The target was a bacterial VOC family protein, or possibly one domain of it: MAHKICHIEIVSHDLEGTKDFYSKVFNWQCNDLMPNYGGWVPAEGELGGGFRVEEKTPELQRTLIYIHVDNIDEMLGTITANGGTQVMPKTKISDEHGSFALFLDPSGTCVGIWSQE

The starting binder was a nanobody, numbered sequentially along its chain: QVQLQESGGGLVQAGGSLRLSCAASGSTERFYRMGWYRQAPGKQRELVAVISVVSIYYADSVKGRFTISRDNAKNTVYLQMDSLRPEDTAVYYCNARGGRLLAIDYWGQGTQVTVSS

Computed backbone of the complex, before any changes:
């Protein structure tokens, strides 16, 4: 069964400006989750995401997708066996929001994986 | 709780070198990025260099003279500062980014670097 994208992260240097832009241009319903992280509320059945605040440099301005997996450590093993590189190990977000990890695909593109566990 | 402690600051003559270190304690957390900021008297804190899981960035004013590196096993970031100039005089702050949603900033208390002519 194909793993699904479960979260999108858009990097912002100005959280209020970013929320305003996406609200005005695309009618997204944006909110704050924590001081350096906002997000948007998806329509039912659609994919939502977050805005993570970073410095305004080209090196830190990235859009990141997260792919749902059943077991993060097992998937990191599969990723590394297939030419990927782990760059963040399994890291807990909270009991409520699960855990994530980050990897580089063989082209060097950073992608996340996520699991409730 | 995460605590960052800078070391290696001091007084140095122009053209000299210093190596700053910053160790994180109080957690085994892997940080998405670590970096160095500086603040001269009467100025805003400015980004000097950052090393993340995917890239390294240097401010134009230090490029070619400063080198950032990290030791993930020790949760430590370093700043090698060569060809120092009086304009590099500032309090240097260590920063780490991690935690929930990679949105939590941790800051050190700063170490003074003074470059005399």
């Amino acid at each position: 069964m194909a793993h699904k994208i479960c979260h999108i992260e858009i990097v912002s240097h100005d959280l209020e400006g970013t929320k305003d832009f996406y609200s005005k241009v695309f009618n997204w319903q944006c909110n704050d989750l924590m001081p350096n992280y906002g997000g948007w509320v998806p329509a039912e059945g659609e994919l939502g995401g977050g805005f993570r605040v970073e410095e305004k440099t080209p090196e830190l301005q990235r859009t990141l997708i997260y792919i749902h997996v059943d077991n993060i450590d097992e998937m990191l093993g599969t990723i590394t066996a297939n030419g990927g590189t782990q760059v963040m190990p399994k890291t807990k977000i909270s009991d409520e929001h699960g855990s994530f990890a980050l990897f580089l695909d063989p082209s060097g593109t950073c992608v996340g994986i996520w699991s409730q566990e | 709780q995460v605590q960052l402690q800078e070391s290696g600051g001091g007084l140095v003559q122009a053209g000299g070198s210093l190596r700053l270190s910053c160790a994180a304690s109080g957690s085994t957390e892997r940080f998405y990025r670590m970096g160095w900021y500086r603040q001269a008297p009467g100025k805003q804190r400015e980004l000097v260099a950052v090393i993340s899981v995917v890239s390294i960035y240097y401010a134009d004013s230090v490029k070619g003279r400063f080198t950032i590196s990290r030791d993930n096993a020790k949760n430590t970031v370093y700043l090698q500062m060569d060809s120092l100039r009086p304009e590099d005089t500032a309090v240097y702050y260590c920063n780490a980014r991690g935690g929930r949603l990679l949105a939590i900033d941790y800051w050190g208390q700063g170490t003074q670097v003074t470059v005399s002519s």

All structures and effects on binding were evaluated computationally, and none was measured.

The first mutant carried R97T in CDR3. The binder's R97 formed a salt bridge with target E54 and a hydrogen bond to the backbone of target V53, while lying near the like-charged target R52. When this mutant was examined, the prediction was reduced binding, and the starting design was kept. No reliable model of the complex emerged, but threonine, short and uncharged, was probably unable to replace the arginine's polar contacts.

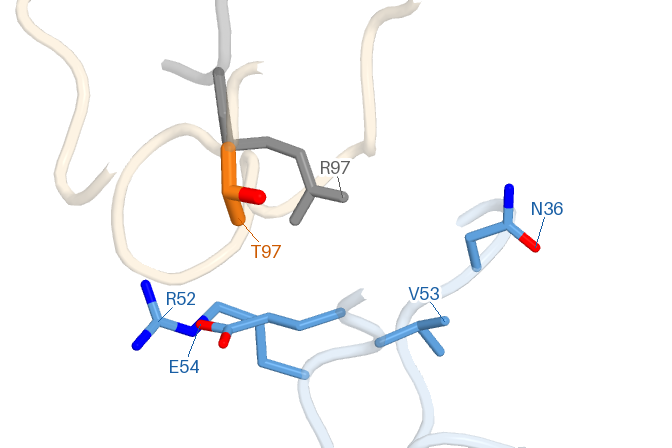
R97T beside target N36, R52, V53 and E54, with the old side chain in gray, the new one in orange and target residues in blue. In every panel, a dashed line is a polar contact in that particular model; some don't hold up in repeat predictions, and the text doesn't count them.

The next mutant combined R100L and I104L, both in CDR3. The binder's R100 lay against target M34 and I93, and its I104 against M34. In short, the pair was predicted to bind worse, and it was discarded. The mutant could not be placed on the target with confidence, so the loss could not be traced to a contact or to either leucine alone.

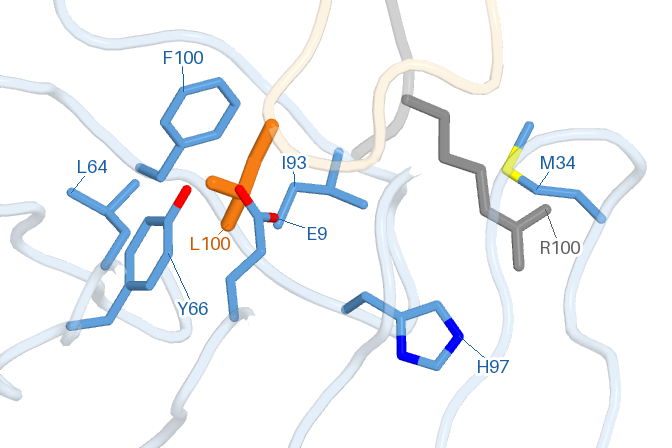
R100L near target M34, Y66, I93 and F100, with the mutant superimposed on the earlier design's pose.

R97K and A103T were then made together in CDR3. R97 made its polar contacts with target V53 and E54, and the binder's A103 rested on target M34, N36 and Y37. Placed in the starting design, the substitutions seemed unfavorable to predicted binding and were not retained. The binding mode was again uncertain. Lysine keeps the charge but lacks arginine's flat array of hydrogen-bond donors, and threonine is bulkier than alanine; either could have been responsible.

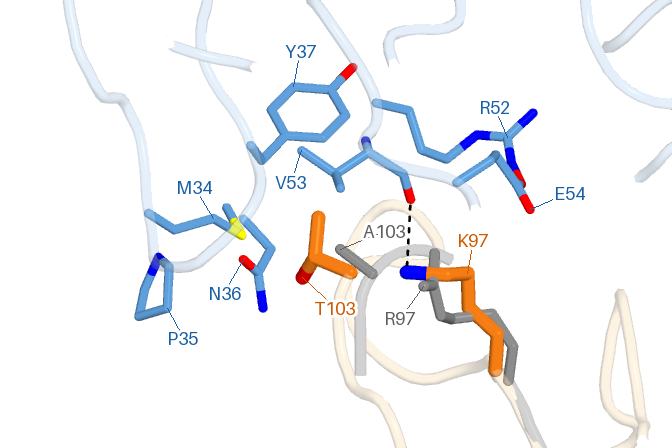
R97K and A103T among target M34, N36, Y37, R52, V53 and E54.

R100F replaced the CDR3 arginine beside target M34 and I93 with an aromatic residue. The model classified this mutant as strongly affinity-enhancing, and it became the best design so far. The new ring sat among target H7, Y37, Y66, I93 and F100. Elsewhere, the binder's R33 gained a salt bridge with target E55, and its Y32 and L101 reached target R52 and L33, respectively, although S55 and L102 each lost some packing. The largely aromatic pocket probably suited a flat, nonpolar ring much better than a flexible, charged chain.

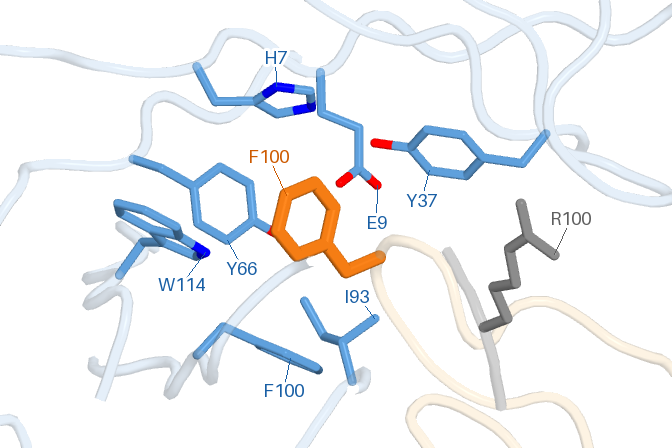
R100F among target H7, Y37, Y66, I93, F100 and W114, with the old binder superimposed on the new pose.

In CDR2, S55D altered a serine that was hydrogen-bonded to the backbone of target E59. The prediction for this mutant was greatly enhanced binding, and D55 was carried forward with F100. The aspartate formed a salt bridge with target R62, while the binder's R97 lost its bridge to target E54 and came against target N36. Pairing a short acidic side chain with the arginine in this target loop was the likely source of the gain.

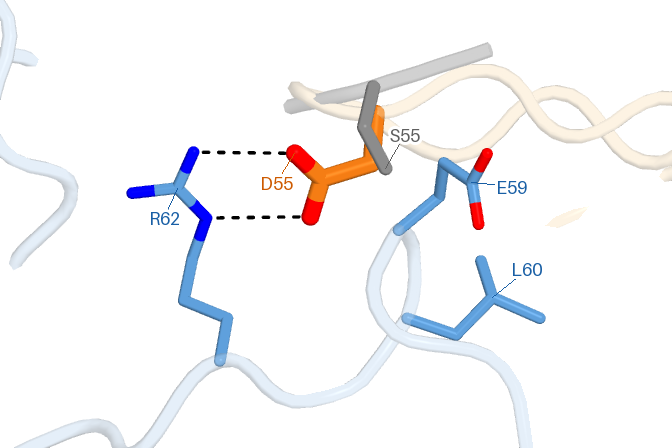
S55D beside target E59, L60 and R62.

F100A cut back the CDR3 ring, which now contacted target H7, Y66, I93, F100 and W114. Put briefly, far worse binding was expected, and the phenylalanine stayed. Alanine only grazed target E9, Y37, R52, Y66 and F100, and the salt bridge from the binder's R33 to target E55 disappeared. A methyl group presumably left most of the pocket empty, which small packing gains by the binder's R33 and V50 did not offset.

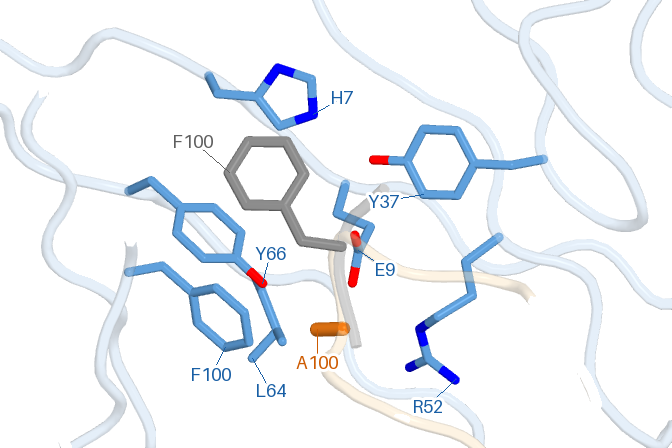
F100A with target H7, E9, Y37, R52, Y66 and F100.

F100Y added a hydroxyl to the same ring, lodged between target H7, Y66, I93, F100 and W114. In the best design so far, this seemed inconsequential for predicted binding, and phenylalanine was kept. Tyrosine touched the same residues, suggesting that the ring supplied the benefit and that the hydroxyl was merely accommodated.

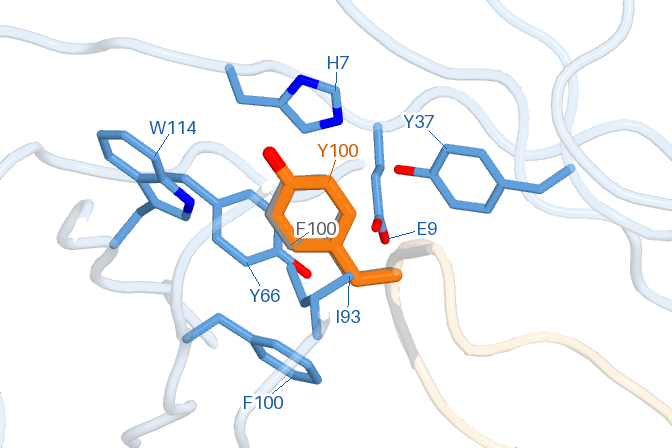
F100Y among target H7, Y66, I93, F100 and W114.

V54E changed a CDR2 valine that lay against target R62 and C110. The mutant was classified as sharply reducing computed affinity and was set aside. Glutamate kept those contacts and even formed a salt bridge with R62, although the binder's R33 lost its bridge to target E55. The cost may have come from partly burying a charge beside C110, or from placing it next to the binder's D55, which already paired with R62. A new salt bridge was thus no guarantee of a better design.

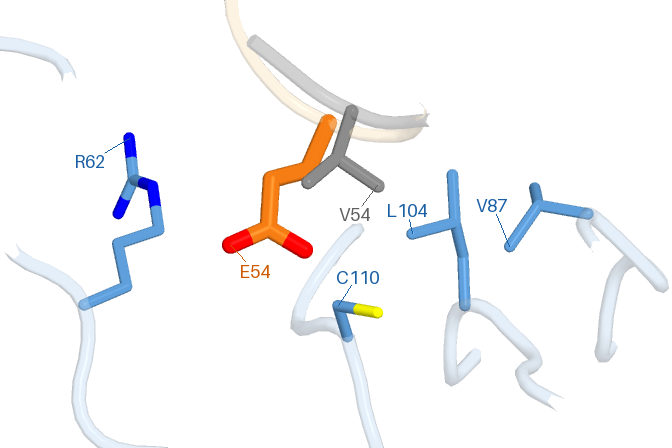
V54E beside target R62, V87, L104 and C110.

Another mutant joined F31L in CDR1 with G99V in CDR3. The binder's F31 only brushed target M88, and its G99 made similarly slight contact with target F100. Evaluation of the pair predicted enhanced binding, and both substitutions entered the best design so far. L31 remained marginal, whereas V99 nestled against target R52, M88 and F100. The binder's E29 gained a backbone hydrogen bond to target T91, and its Y32 and V50 reached target M88 and L60, respectively; contacts with target P89 and N36 were lost. Valine filling space left by glycine was the more plausible explanation, but neither substitution was tested alone.

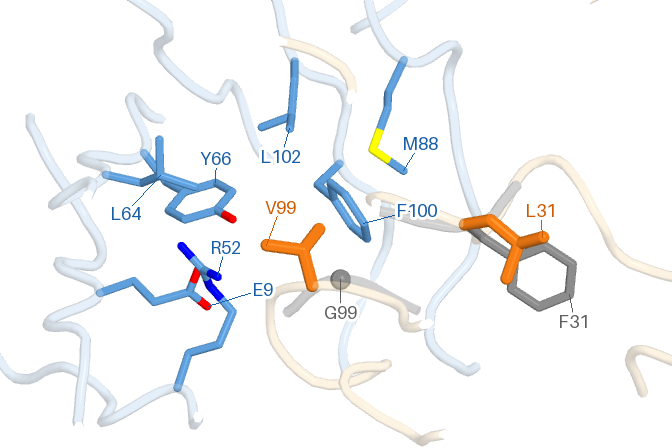
F31L and G99V with target R52, M88, F100 and L102.

F100E put an acid in place of the CDR3 ring, which still contacted target H7, Y66, I93, F100 and W114, and whose residue now also made a backbone hydrogen bond to target E9. The computed verdict was much worse binding, so the substitution was dropped. No trustworthy arrangement of the complex was found. A carboxylate would probably be poorly solvated in this pocket and repelled by E9, consistent with a preference for an uncharged ring.

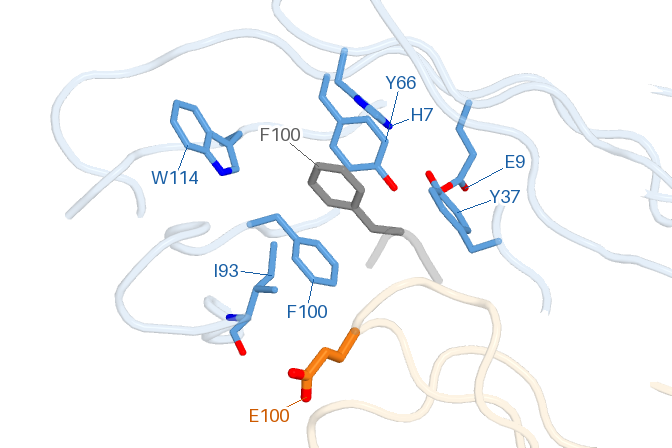
F100E near target H7, E9, Y66, F100 and W114, with the mutant superimposed on the earlier design's pose.

In CDR1, E29F replaced a glutamate whose contact was the backbone hydrogen bond to target T91. Introduced into the best design so far, it appeared highly unfavorable to modelled binding, and E29 was retained. The hydrogen bond survived, and both the new ring and the binder's R30 leaned on T91. However, the binder's R33 and R97 lost salt bridges to target E55, and its V99 left target M88. The local contacts did not explain the result; the ring may have shifted the binder at the expense of more valuable interactions.

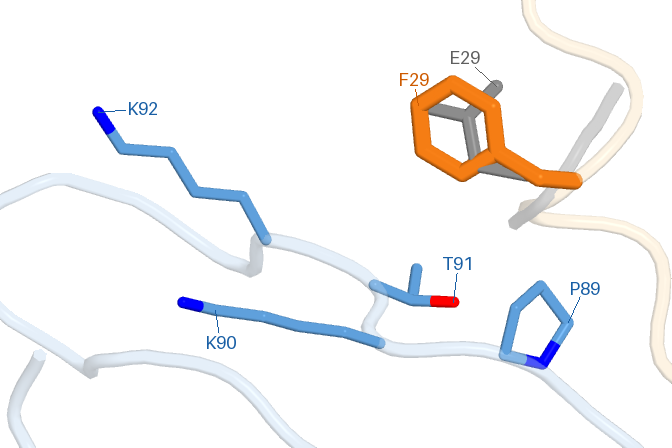
E29F beside target P89, K90, T91 and K92.

Y57Q exchanged a CDR2 tyrosine that lay across target T57, E59 and L60. Its predicted classification was strongly affinity-reducing, and the tyrosine was kept. Glutamine still reached T57 and E59 but not L60. The binder's V50 also parted from L60, and its D55 lay less closely against target R62. The broad ring probably covered the leucine and steadied CDR2 on this loop in a way that a slender polar chain could not.

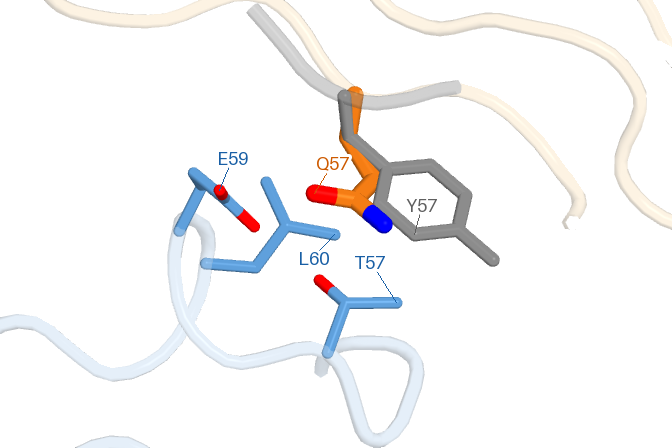
Y57Q against target T57, E59 and L60.

R33Q in CDR1 was paired with I104V in CDR3. The binder's R33 formed salt bridges with target E54 and E55, and its I104 rested on target M34. This mutant was predicted to bind less well and was not carried forward. Q33 managed only a hydrogen bond to E54, and V104 scarcely reached M34. The binder's V53 also lost target M88, and its R97 lost the hydrogen bond to the backbone of target V53. Removing a complementary charge and shortening a nonpolar side chain could both have contributed.

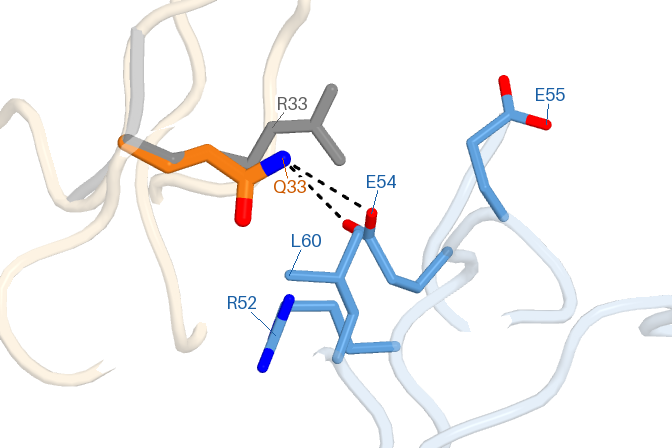
R33Q near target R52, E54, E55 and L60.

Y32N altered the CDR1 tyrosine that sat on target M88 and L102. In brief, binding was predicted to be far worse, and the best design so far was unchanged. Asparagine hardly met either residue, the binder's V53 and V99 both lost M88, and its Y57 lost target L60. A small polar residue was probably a poor match for this hydrophobic patch, where the tyrosine may also have supported neighboring side chains.

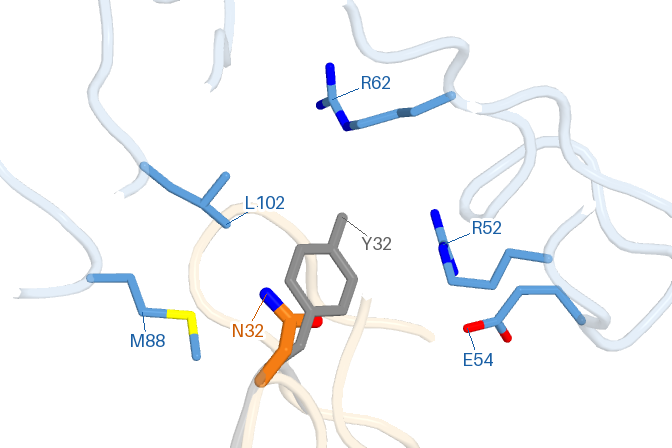
Y32N with target R52, M88 and L102.

Y32V in CDR1 was combined with A103L in CDR3. Y32 covered target M88 and L102, while the binder's A103 lay against target Y37. Together the substitutions seemed very unfavorable to predicted binding, and neither was adopted. The model gave no dependable placement for this mutant. Valine may have been too short to replace the ring, or leucine too large for the space beside Y37, but the effects could not be separated.

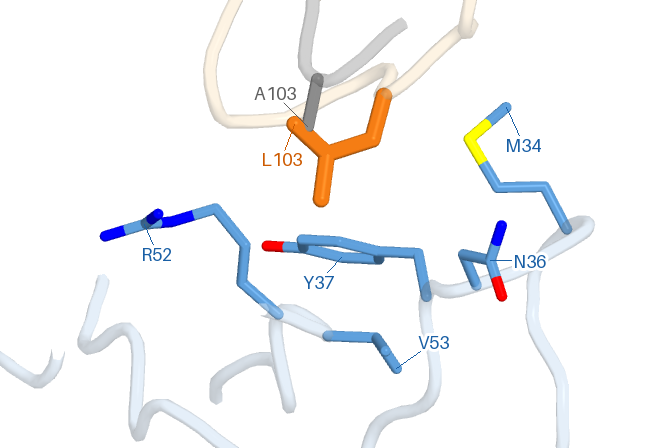
A103L near target M34, N36, Y37, R52 and V53.

V53I lengthened a CDR2 valine that contacted target V87 and M88. The mutant was classed as affinity-reducing in the model, and valine was retained. Isoleucine touched the same residues, but the binder's Y32 lost M88 and its E29 lost the backbone hydrogen bond to target T91. The extra carbon may have crowded a snug site and nudged CDR1 away.

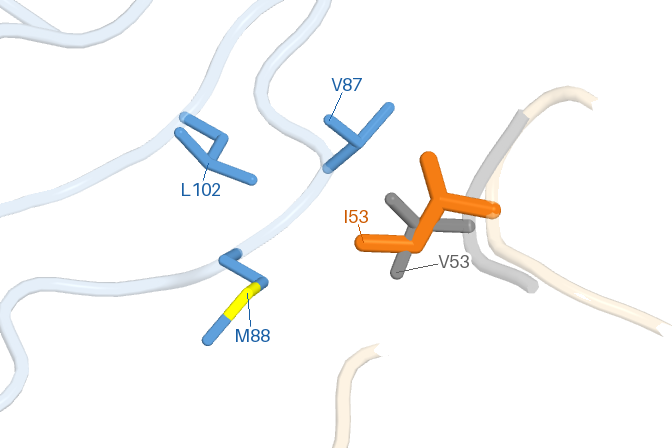
V53I against target V87, M88 and L102.

The best design overall carried F31L, S55D, G99V and R100F. It had a confidently modelled interface and was predicted to bind far better than the starting nanobody.

Its sequence was: QVQLQESGGGLVQAGGSLRLSCAASGSTERLYRMGWYRQAPGKQRELVAVISVVDIYYADSVKGRFTISRDNAKNTVYLQMDSLRPEDTAVYYCNARGVFLLAIDYWGQGTQVTVSS

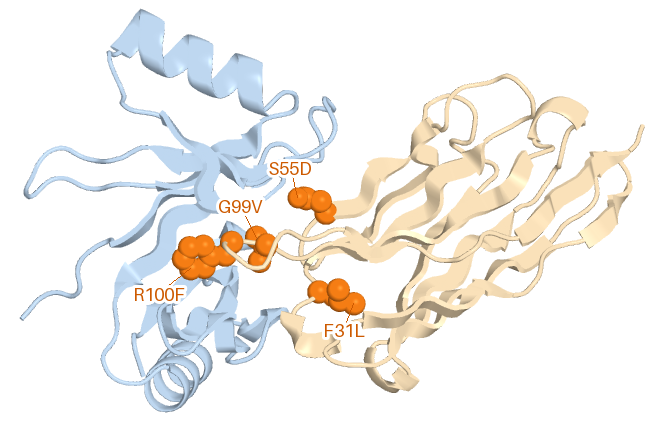
The final complex, with the target in pale blue, the binder in pale orange and the side chains that differ from the start as orange spheres.

Taken together, the predictions favored an aromatic ring, phenylalanine or tyrosine, at binder position 100, in the pocket formed by target H7, Y66, I93, F100 and W114. They also favored aspartate at binder position 55, opposite target R62, and tyrosines at 32 and 57, covering target M88 and L102 and the target loop around L60, respectively. Compact valines suited binder positions 53 and 54, and probably 99. Arginine was preferred at binder position 97, and probably at 33, facing target E54 and E55, although the evidence for 33, like that for keeping A103 and I104, came only from paired substitutions.

The predictions argued against a small or charged residue at binder position 100, an acid at 54, smaller polar replacements for the tyrosines at 32 and 57, and added bulk such as phenylalanine at 29 or isoleucine at 53. A new contact was favored only when its chemistry suited the site and the rest of the interface stayed largely in place.